User: A loop arginine, touched by both chains of the starting antibody Fv, marks this site on a bacterial CBS domain-containing protein.

Target: MSMKDTVKMALRKEPPAIGLDDSVEAAIEMLVAGCSTALVVMRGRELVGIVTASDLLHSLNRGDKPGTVTVAEVMSPCELITAKGTKSPCVQLDEDESVADALRIMEEAGTNHMLVSGAGGAVKGIAMMIDLLGQAVA

Starting Fv: VH: EVQLVESGGGLVQPGGSLRLSCAASGFTFSYYRMHWVRQAPGKGLEWVASIDPDDGDTYYADSVKGRFTISADTSKNTAYLQMNSLRAEDTAVYYCARSEGPSFLPILEYWGQGTLVTVSS VL: DIQMTQSPSSLSASVGDRVTITCRASQSIYGNLAWYQQKPGKAPKLLIYSASYLESGVPSRFSGSRSGTDFTLTISSLQPEDFATYYCQQTYSYPLTFGQGTKVEIK

A model of the two together, with the target as the first chain:
């Protein structure tokens, strides 16, 4: 597998970050300003989830008031699951994972966005399915 | 214990060059972004440059682009700032700092003691 | 580039006073703001991150708040060790930018 075929080559290293208590309106504005389809959601400097354009669309379609509904209420939470049945984990890719395997994992998980980890499990950014597809045909 | 120790400051003539070092210990160097922030005497803080040591990505303030180069040597746990074409307005204490949390968030939790650079005839 | 305008540039206060320092961003940065304390001859020290989260080991008399692009650092009851210069910094995007600082002096 060539080095150009890893997730690292399609990684968004500067994902926009929004807080749990920010509004859906602020999230929409941030996505539009950054031409992005997902934001990382933070509680302080703890990564707690991802909010996508799809999450925001669903919120609007169910009649939420975007100025008052928070990101926390609409996001996909990033929780750790242990063998003891605790929180759901963030689905994460290793930055050295192949593009082909990453796309398969995204399909199996039913998601178009995944956090990407580098050395020591540090979160380095987001892989978006569209960016991985672009890398696959490049 | 996280420690950042700057060195390499000194007196230099305008147009000269100087290389600053930031020796890091107490953490895995490649996991974190490193930053240089400077403070002219009696003035505020000014961000200078940042590097992700894992992949070598760099960021520069407009005031130093083309003159300064940030680099990192992960085998030595050390970040560097190569400063060329120095000007009087580059006179400052230069701090290195490490950001904490996800590697892309530039919250500067740990700072070194600083090293003084004086650019004067 | 995102400019951070900090006010006042200096203030005089007594031990026990409530002190407020403000910082305004030139565009929305959402909650992406940090506050630092710097004493003479020392490096800055992180006090508050993400507008309102207190760094570990920072006394609870420090607090941060946000209204739109306006951010406030409050010291509820000033102590002798709080006489210092305070800086805000936006953590939203590169280039990273700081406010010009607020010096808090003993009255």
């Amino acid at each position: 597998m060539s080095m150009k075929d890893t997730v690292k080559m399609a990684l968004r290293k500067e994902p926009p970050a929004i807080g749990l208590d920010d509004s859906v309106e602020a999230a929409i504005e941030m996505l539009v300003a950054g031409c992005s389809t997902a934001l990382v959601v933070m509680r302080g400097r703890e990564l707690v989830g991802i909010v996508t354009a799809s999450d925001l669309l669903h919120s609007l379609n169910r009649g939420d008031k975007p100025g008052t509904v928070t990101v926390a209420e609409v996001m996909s939470p990033c929780e750790l699951i242990t063998a003891k049945g605790t929180k759901s984990p963030c689905v994460q890719l290793d930055e050295d994972e192949s593009v082909a395997d990453a796309l398969r994992i995204m399909e199996e998980a039913g998601t178009n966005h995944m956090l990407v980890s580098g050395a020591g499990g540090a979160v380095k950014g987001i892989a978006m399915m569209i960016d991985l597809l672009g890398q696959a045909v490049a | 214990e996280v420690q950042l120790v700057e060195s390499g400051g000194g007196l230099v003539q305008p147009g000269g060059s100087l290389r600053l070092s930031c020796a890091a210990s107490g953490f895995t160097f490649s996991y974190y972004r490193m930053h240089w922030v400077r403070q002219a005497p009696g003035k505020g803080l000014e961000w200078v440059a940042s590097i992700d040591p894992d992949d070598g990505d760099t960021y520069y303030a407009d005031s130093v682009k083309g003159r300064f180069t940030i680099s990192a040597d992960t085998s030595k746990n050390t970040a560097y700032l190569q400063m060329n074409s120095l000007r009087a307005e580059d006179t400052a204490v230069y701090y290195c700092a490490r950001s904490e949390g996800p590697s892309f968030l530039p919250i500067l939790e740990y700072w070194g003691q600083g090293t003084l650079v004086t650019v004067s005839s | 580039d995102i400019q951070m305008t900090q006010s006042p540039s200096s203030l005089s206060a007594s031990v026990g006073d409530r002190v407020t320092i403000t910082c305004r961003a030139s565009q929305s940065i959402y909650g992406n703001l940090a506050w630092y304390q710097q004493k003479p001859g020392k490096a800055p020290k992180l006090l508050i991150y993400s507008a309102s989260y207190l760094e570990s080991g920072v006394p609870s008399r420090f607090s941060g708040s946000r209204s739109g692009t306006d951010f406030t650092l409050t010291i509820s009851s000033l102590q002798p060790e709080d006489f210092a210069t305070y800086y805000c910094q936006q953590t939203y995007s590169y280039p990273l930018t700081f406010g010009q600082g607020t010096k808090v002096e003993i009255k």

How should I read the results?

Model: Structures and outcomes alike are predictions, with no measured affinities behind them. Numbering is sequential along each chain. H: and L: mark the antibody's heavy and light chains, and unprefixed residues are the target's.

User: H:Ser30 grazes Lys124, and H:Ser103 in CDR-H3 hydrogen-bonds to the Val123 backbone. How do H:Ser30Asp and H:Ser103Phe alter recognition?

Model: Predicted recognition worsens. H:Asp30 makes no steady contact. H:Phe103 bonds backbone to backbone with Lys13 and settles against Pro15, Val40 and their neighbours, but H:Phe104 loses Pro15 and Val40, and H:Leu105 loses Met42. The new ring probably competes for an occupied patch.

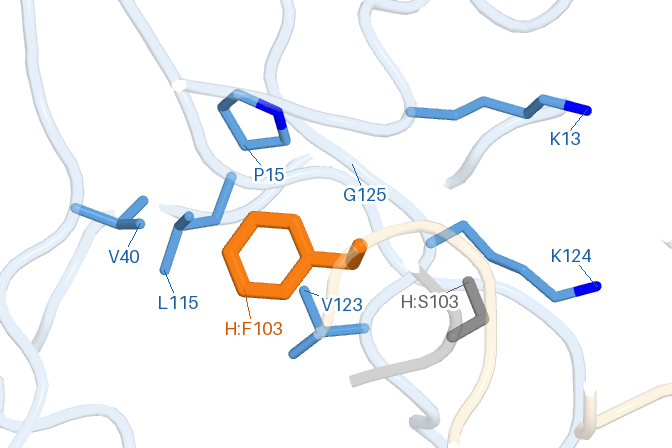
H:Ser103Phe near Lys13, Pro15, Val40 and Val123, with the old side chain gray, the new orange and target residues blue. These views use one predicted model apiece and draw its polar contacts as dashes; the text follows the consensus of the predictions, so the two can differ.

User: H:Tyr31 in CDR-H1 rests on Ala119 and Gly120, while H:Ile107 brushes Arg45. Sort H:Tyr31Arg with H:Ile107Trp: stronger, weaker or no change?

Model: A weaker predicted binder. H:Trp107 leans on Arg45, but H:Arg31 hardly reaches its patch and L:Ser50 loses Gly44. Small uncharged residues may suit a flat ring better than a flexible cation.

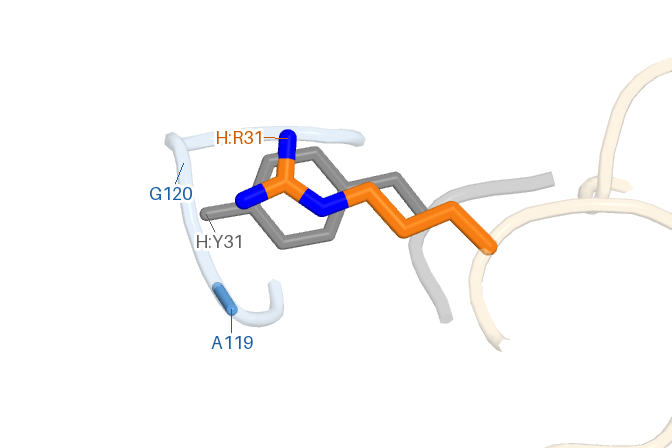
H:Tyr31Arg beside Ala119 and Gly120.

User: H:Tyr59 in CDR-H2 lies against Glu14 and hydrogen-bonds to it. Does H:Tyr59Asp, with H:Ile107Val near Arg45, reduce binding?

Model: Yes, predicted binding falls sharply. No reliable pose emerges, so contacts cannot explain it, though repulsion between the aspartate and Glu14 is plausible.

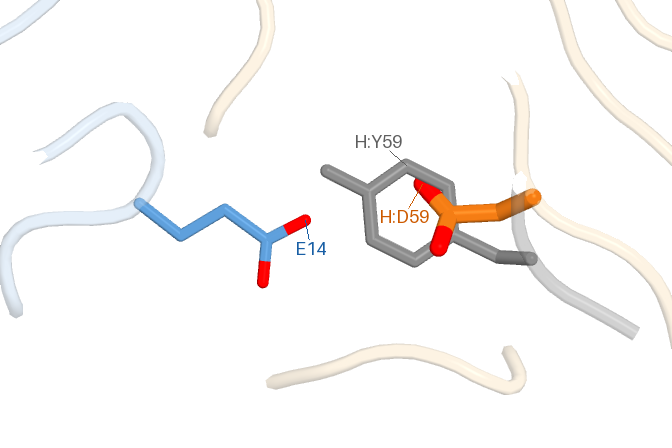
H:Tyr59Asp with the target's Glu14.

User: H:Asp52 salt-bridges Lys124, and framework L:Tyr49 covers Gly44 and Arg45. If I introduce H:Asp52Asn and L:Tyr49Leu, does binding go down?

Model: Yes, it is predicted to drop. L:Leu49 keeps both contacts, but neutral H:Asn52 only skims Glu14. The lost charge pairing is a likely cost.

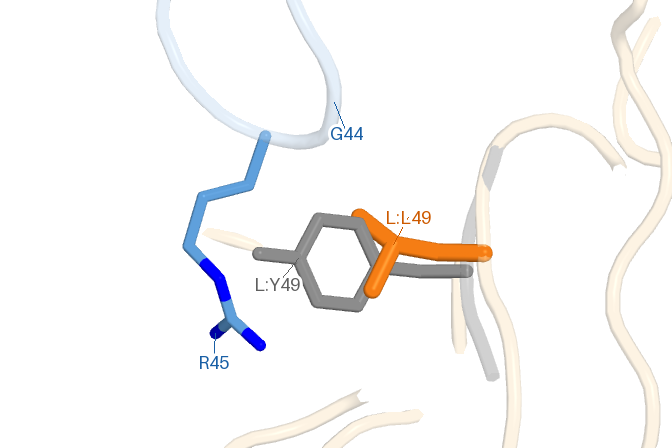
L:Tyr49Leu against Gly44 and Arg45.

User: H:Phe104 sits on Pro15, Val40 and Lys124, and H:Ser30 grazes that lysine. Following H:Ser30Ala and H:Phe104Leu, how does the candidate compare with the current lead?

Model: It is expected to bind worse, so the starting design stays. H:Ala30 has no lasting contact, and H:Leu104 touches Pro15, Val40 and Val123. Leucine may fill this hydrophobic patch less well.

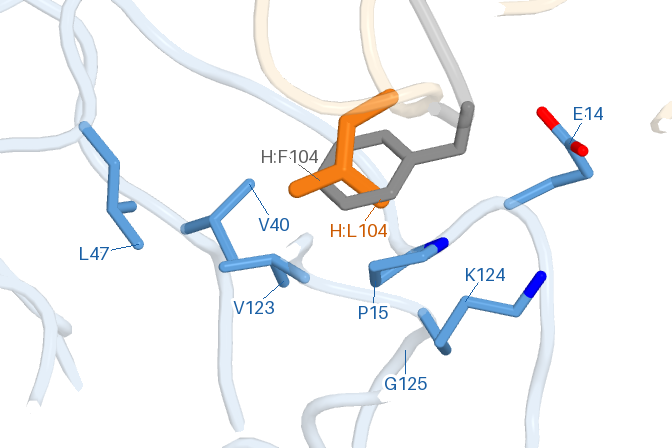
H:Phe104Leu among Pro15, Val40, Val123 and Lys124.

User: H:Asp57 pairs with Lys13, and H:Tyr59 with Glu14. How do H:Asp57Glu and H:Tyr59Asp affect recognition?

Model: Modelled recognition worsens. H:Glu57 loses the salt bridge, H:Asp59 sits near Glu14, and H:Arg33 lies close to Lys13. Like charges facing each other probably hurt.

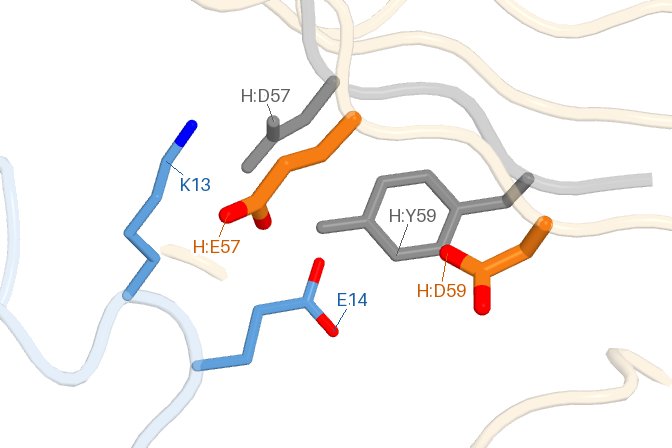
H:Tyr59Asp and H:Asp57Glu beside Lys13 and Glu14.

User: H:Ser99 and H:Pro106 in CDR-H3 have no steady target contact. Which bin takes H:Ser99Pro with H:Pro106Arg: stronger, weaker or unchanged?

Model: Stronger, by prediction, and both edits enter the current lead. H:Arg106 salt-bridges Glu14, H:Phe104 also reaches Glu14, and H:Ile107 settles on Arg45, although H:Tyr59 loses its hydrogen bond. The new charge pair probably helps. H:Pro99 stays off the target but might stiffen the loop.

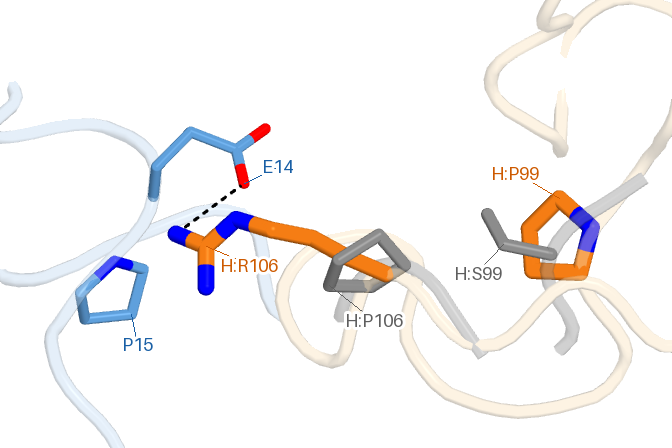
H:Pro106Arg and H:Ser99Pro, with Glu14 and Pro15.

User: H:Asp57 now only grazes Lys13, while H:Arg106 holds Glu14. Do H:Asp57Ser and H:Arg106Leu reduce binding?

Model: Yes, in the prediction. H:Ser57 hydrogen-bonds to Lys13 and H:Tyr59 regains its bond to Glu14, but H:Leu106 finds no partner. Those bonds apparently cannot replace the salt bridge.

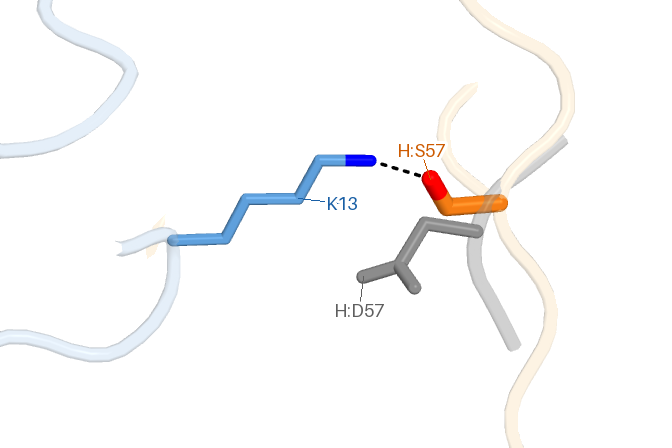
H:Asp57Ser next to Lys13.

User: In the current lead, H:Phe104 touches Glu14, Pro15, Val40, Met42 and Val123. If I combine H:Phe104Tyr with H:Arg106Leu at the Glu14 bridge, does binding fall?

Model: Yes, the computed drop is large. H:Tyr104 loses Glu14 and Val40, and H:Leu106 scarcely meets Glu14. This exceeds the previous candidate's loss, suggesting that a hydroxyl fits the hydrophobic patch poorly, though H:Asp57Ser may have cushioned that candidate.

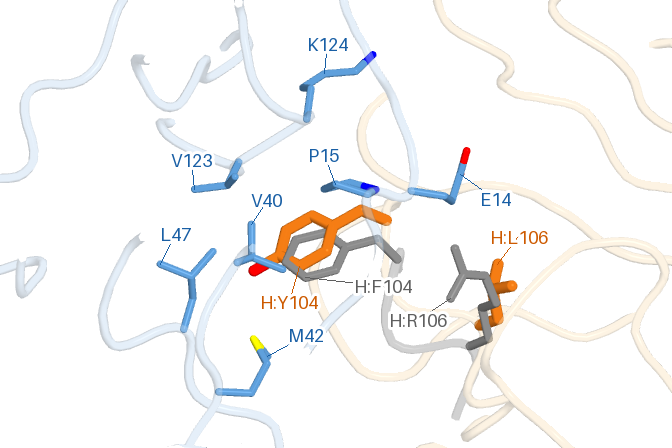
H:Phe104Tyr and H:Arg106Leu near Glu14, Pro15, Val40 and Met42.

User: H:Tyr31 covers Ala119 and Gly120, and H:Phe104 the patch around Val40. How does a candidate with H:Tyr31His and H:Phe104Val compare?

Model: It is predicted to bind worse than the current lead. H:His31 preserves the tyrosine's contacts, while H:Val104 retains only Pro15 and Met42. Valine seems too short to span the patch.

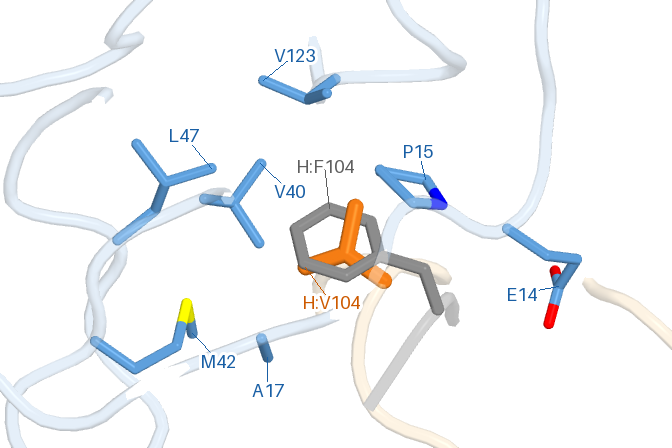
H:Phe104Val among Pro15, Val40, Met42 and Val123.

User: L:Tyr30 in CDR-L1 lies on helical Ala26 and Met30, and L:Glu55 in CDR-L2 salt-bridges Arg45. What do L:Tyr30Arg and L:Glu55Gln do to recognition?

Model: Computed recognition worsens. L:Arg30 keeps Ala26 and bridges to Asp22 but loses Met30, while L:Gln55 offers Arg45 a neutral hydrogen bond. The new bridge seemingly fails to repay the lost packing and charge pairing.

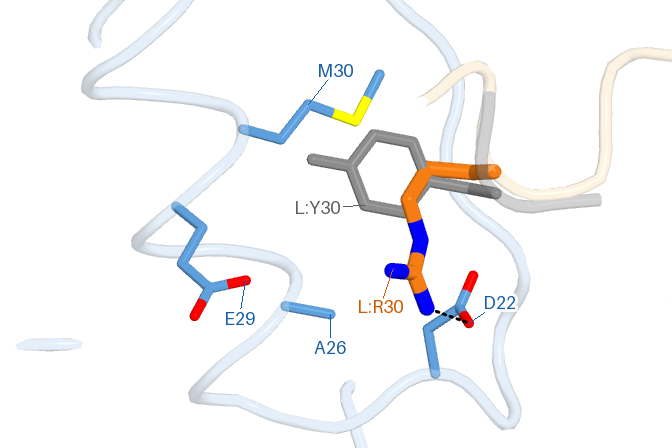
L:Tyr30Arg near Asp22, Ala26, Glu29 and Met30.

User: H:Asp52 pairs with Lys124, and L:Tyr49 rests on Gly44 and Arg45. Are H:Asp52Gly and L:Tyr49Phe together stronger, weaker or neutral?

Model: Weaker, as modelled. L:Phe49 keeps the contacts, whereas H:Gly52 has none that persist. As with asparagine, the missing charge is the likely cause, though both candidates also alter L:Tyr49.

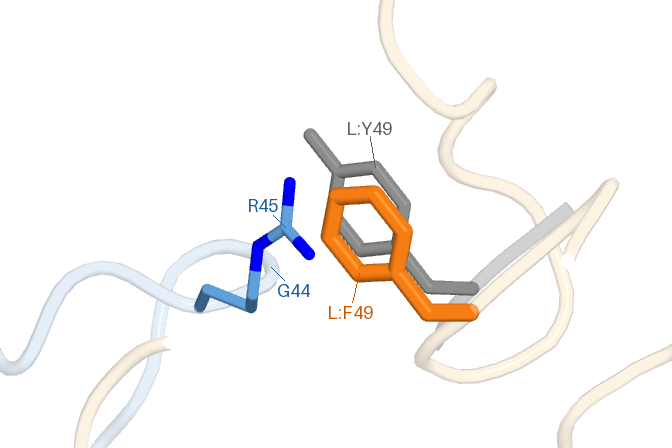
L:Tyr49Phe against Gly44 and Arg45.

User: H:Leu105 nestles against Met42 and Arg45, next to H:Arg106 and its Glu14 bridge. Do H:Leu105Asn and H:Arg106Pro reduce binding?

Model: Yes, predicted binding is far weaker. H:Asn105 merely brushes Met42 and Gly44, and H:Pro106 has no stable contact. Losing hydrophobic packing and a salt bridge together probably explains the size.

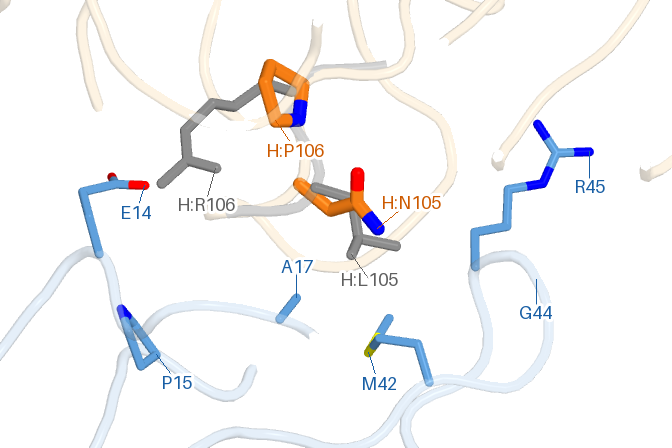
H:Leu105Asn and H:Arg106Pro near Glu14, Met42, Gly44 and Arg45.

User: H:Gly101 skims Arg45, and L:Tyr94 in CDR-L3 leans on Glu14. If I make H:Gly101Pro and L:Tyr94Thr, does binding go down?

Model: No, it is predicted to go up, and both edits join the current lead. L:Thr94 hydrogen-bonds to Glu14, which loses its bridge to H:Arg33. H:Pro101 still only skims Arg45, but H:Glu100 now presses against Arg45 and H:Pro102 against Met42. A firmer loop, the new hydrogen bond or both may be responsible.

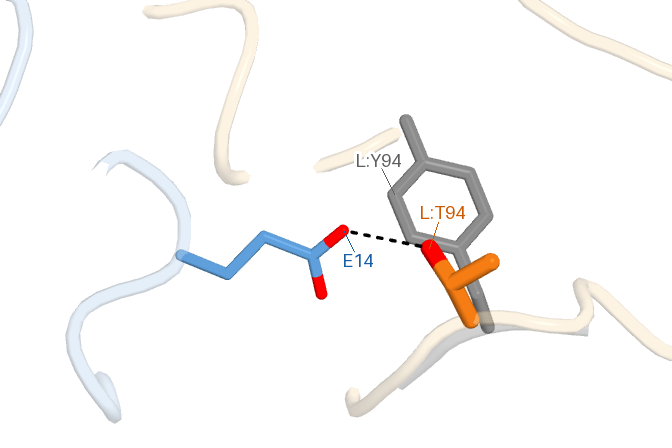
L:Tyr94Thr beside Glu14.

User: H:Phe104 now contacts Pro15, Val40 and Val123, and H:Leu105 contacts Met42 and Arg45. After H:Phe104Ile and H:Leu105Tyr, how does binding compare?

Model: It is expected to be much worse than the current lead's. H:Tyr105 keeps the leucine's contacts and hydrogen-bonds to the Gly44 and Arg45 backbone, but H:Ile104 trades Val40 for Lys124. The bridges from H:Asp54 to Lys8 and H:Asp55 to Lys124 disappear, suggesting that the reshaped loop shifts the wider interface.

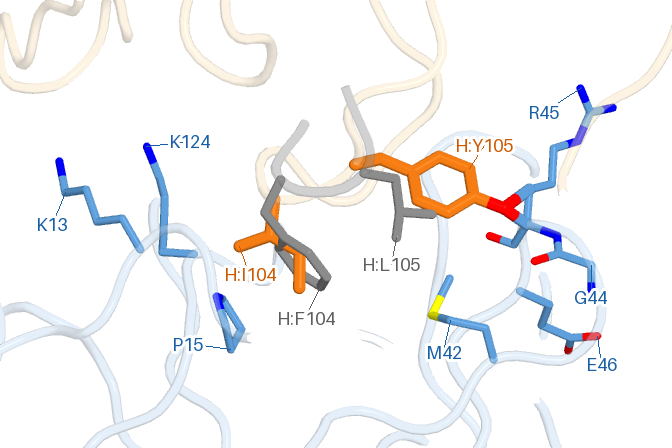
H:Phe104Ile and H:Leu105Tyr near Pro15, Met42, Gly44, Arg45 and Lys124.

User: Which design is best overall?

Model: The one carrying H:Ser99Pro, H:Gly101Pro, H:Pro106Arg and L:Tyr94Thr. It is predicted to bind far better than the start, with a confidently modelled interface.

Final Fv: VH: EVQLVESGGGLVQPGGSLRLSCAASGFTFSYYRMHWVRQAPGKGLEWVASIDPDDGDTYYADSVKGRFTISADTSKNTAYLQMNSLRAEDTAVYYCARPEPPSFLRILEYWGQGTLVTVSS VL: DIQMTQSPSSLSASVGDRVTITCRASQSIYGNLAWYQQKPGKAPKLLIYSASYLESGVPSRFSGSRSGTDFTLTISSLQPEDFATYYCQQTYSTPLTFGQGTKVEIK

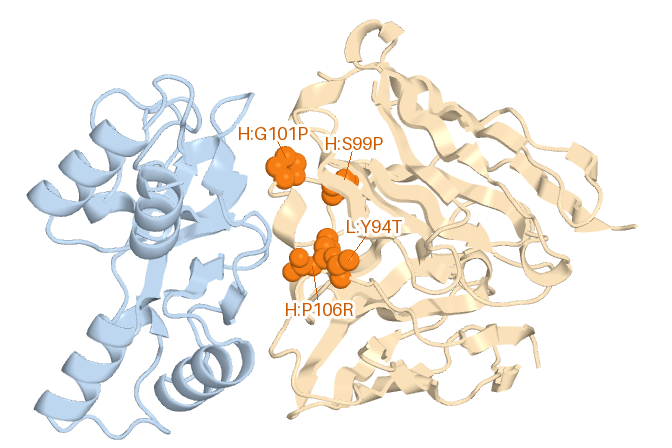
The final complex, target pale blue and binder pale orange, with side chains that differ from the start as orange spheres.

User: What does this target want from a binder?

Model: Every candidate pairs edits, so individual preferences are inferences. The predictions favor a hydrophobic CDR-H3 tip, with H:Phe104 over Pro15, Val40 and Val123, and H:Leu105 against Met42 and Arg45. Prolines at H:99 and H:101 may support that loop.

Around it, they favor complementary charges: H:Arg106 for Glu14, CDR-H2 aspartates at H:52, H:54 and H:55 for the cluster of Lys8, Lys13 and Lys124, and L:Glu55 for Arg45. Glu14 also accepts a small hydrogen-bond donor at L:94. Tyrosines suit the rim, with H:Tyr31 over Ala119 and Gly120, L:Tyr30 over Ala26 and Met30, and L:Tyr49 over Gly44 and Arg45.

They argue against an acid at H:59 facing Glu14, neutralising H:Asp52 or H:Arg106, crowding the tip with rings at H:103 or H:105, and giving H:104 a smaller or more polar side chain.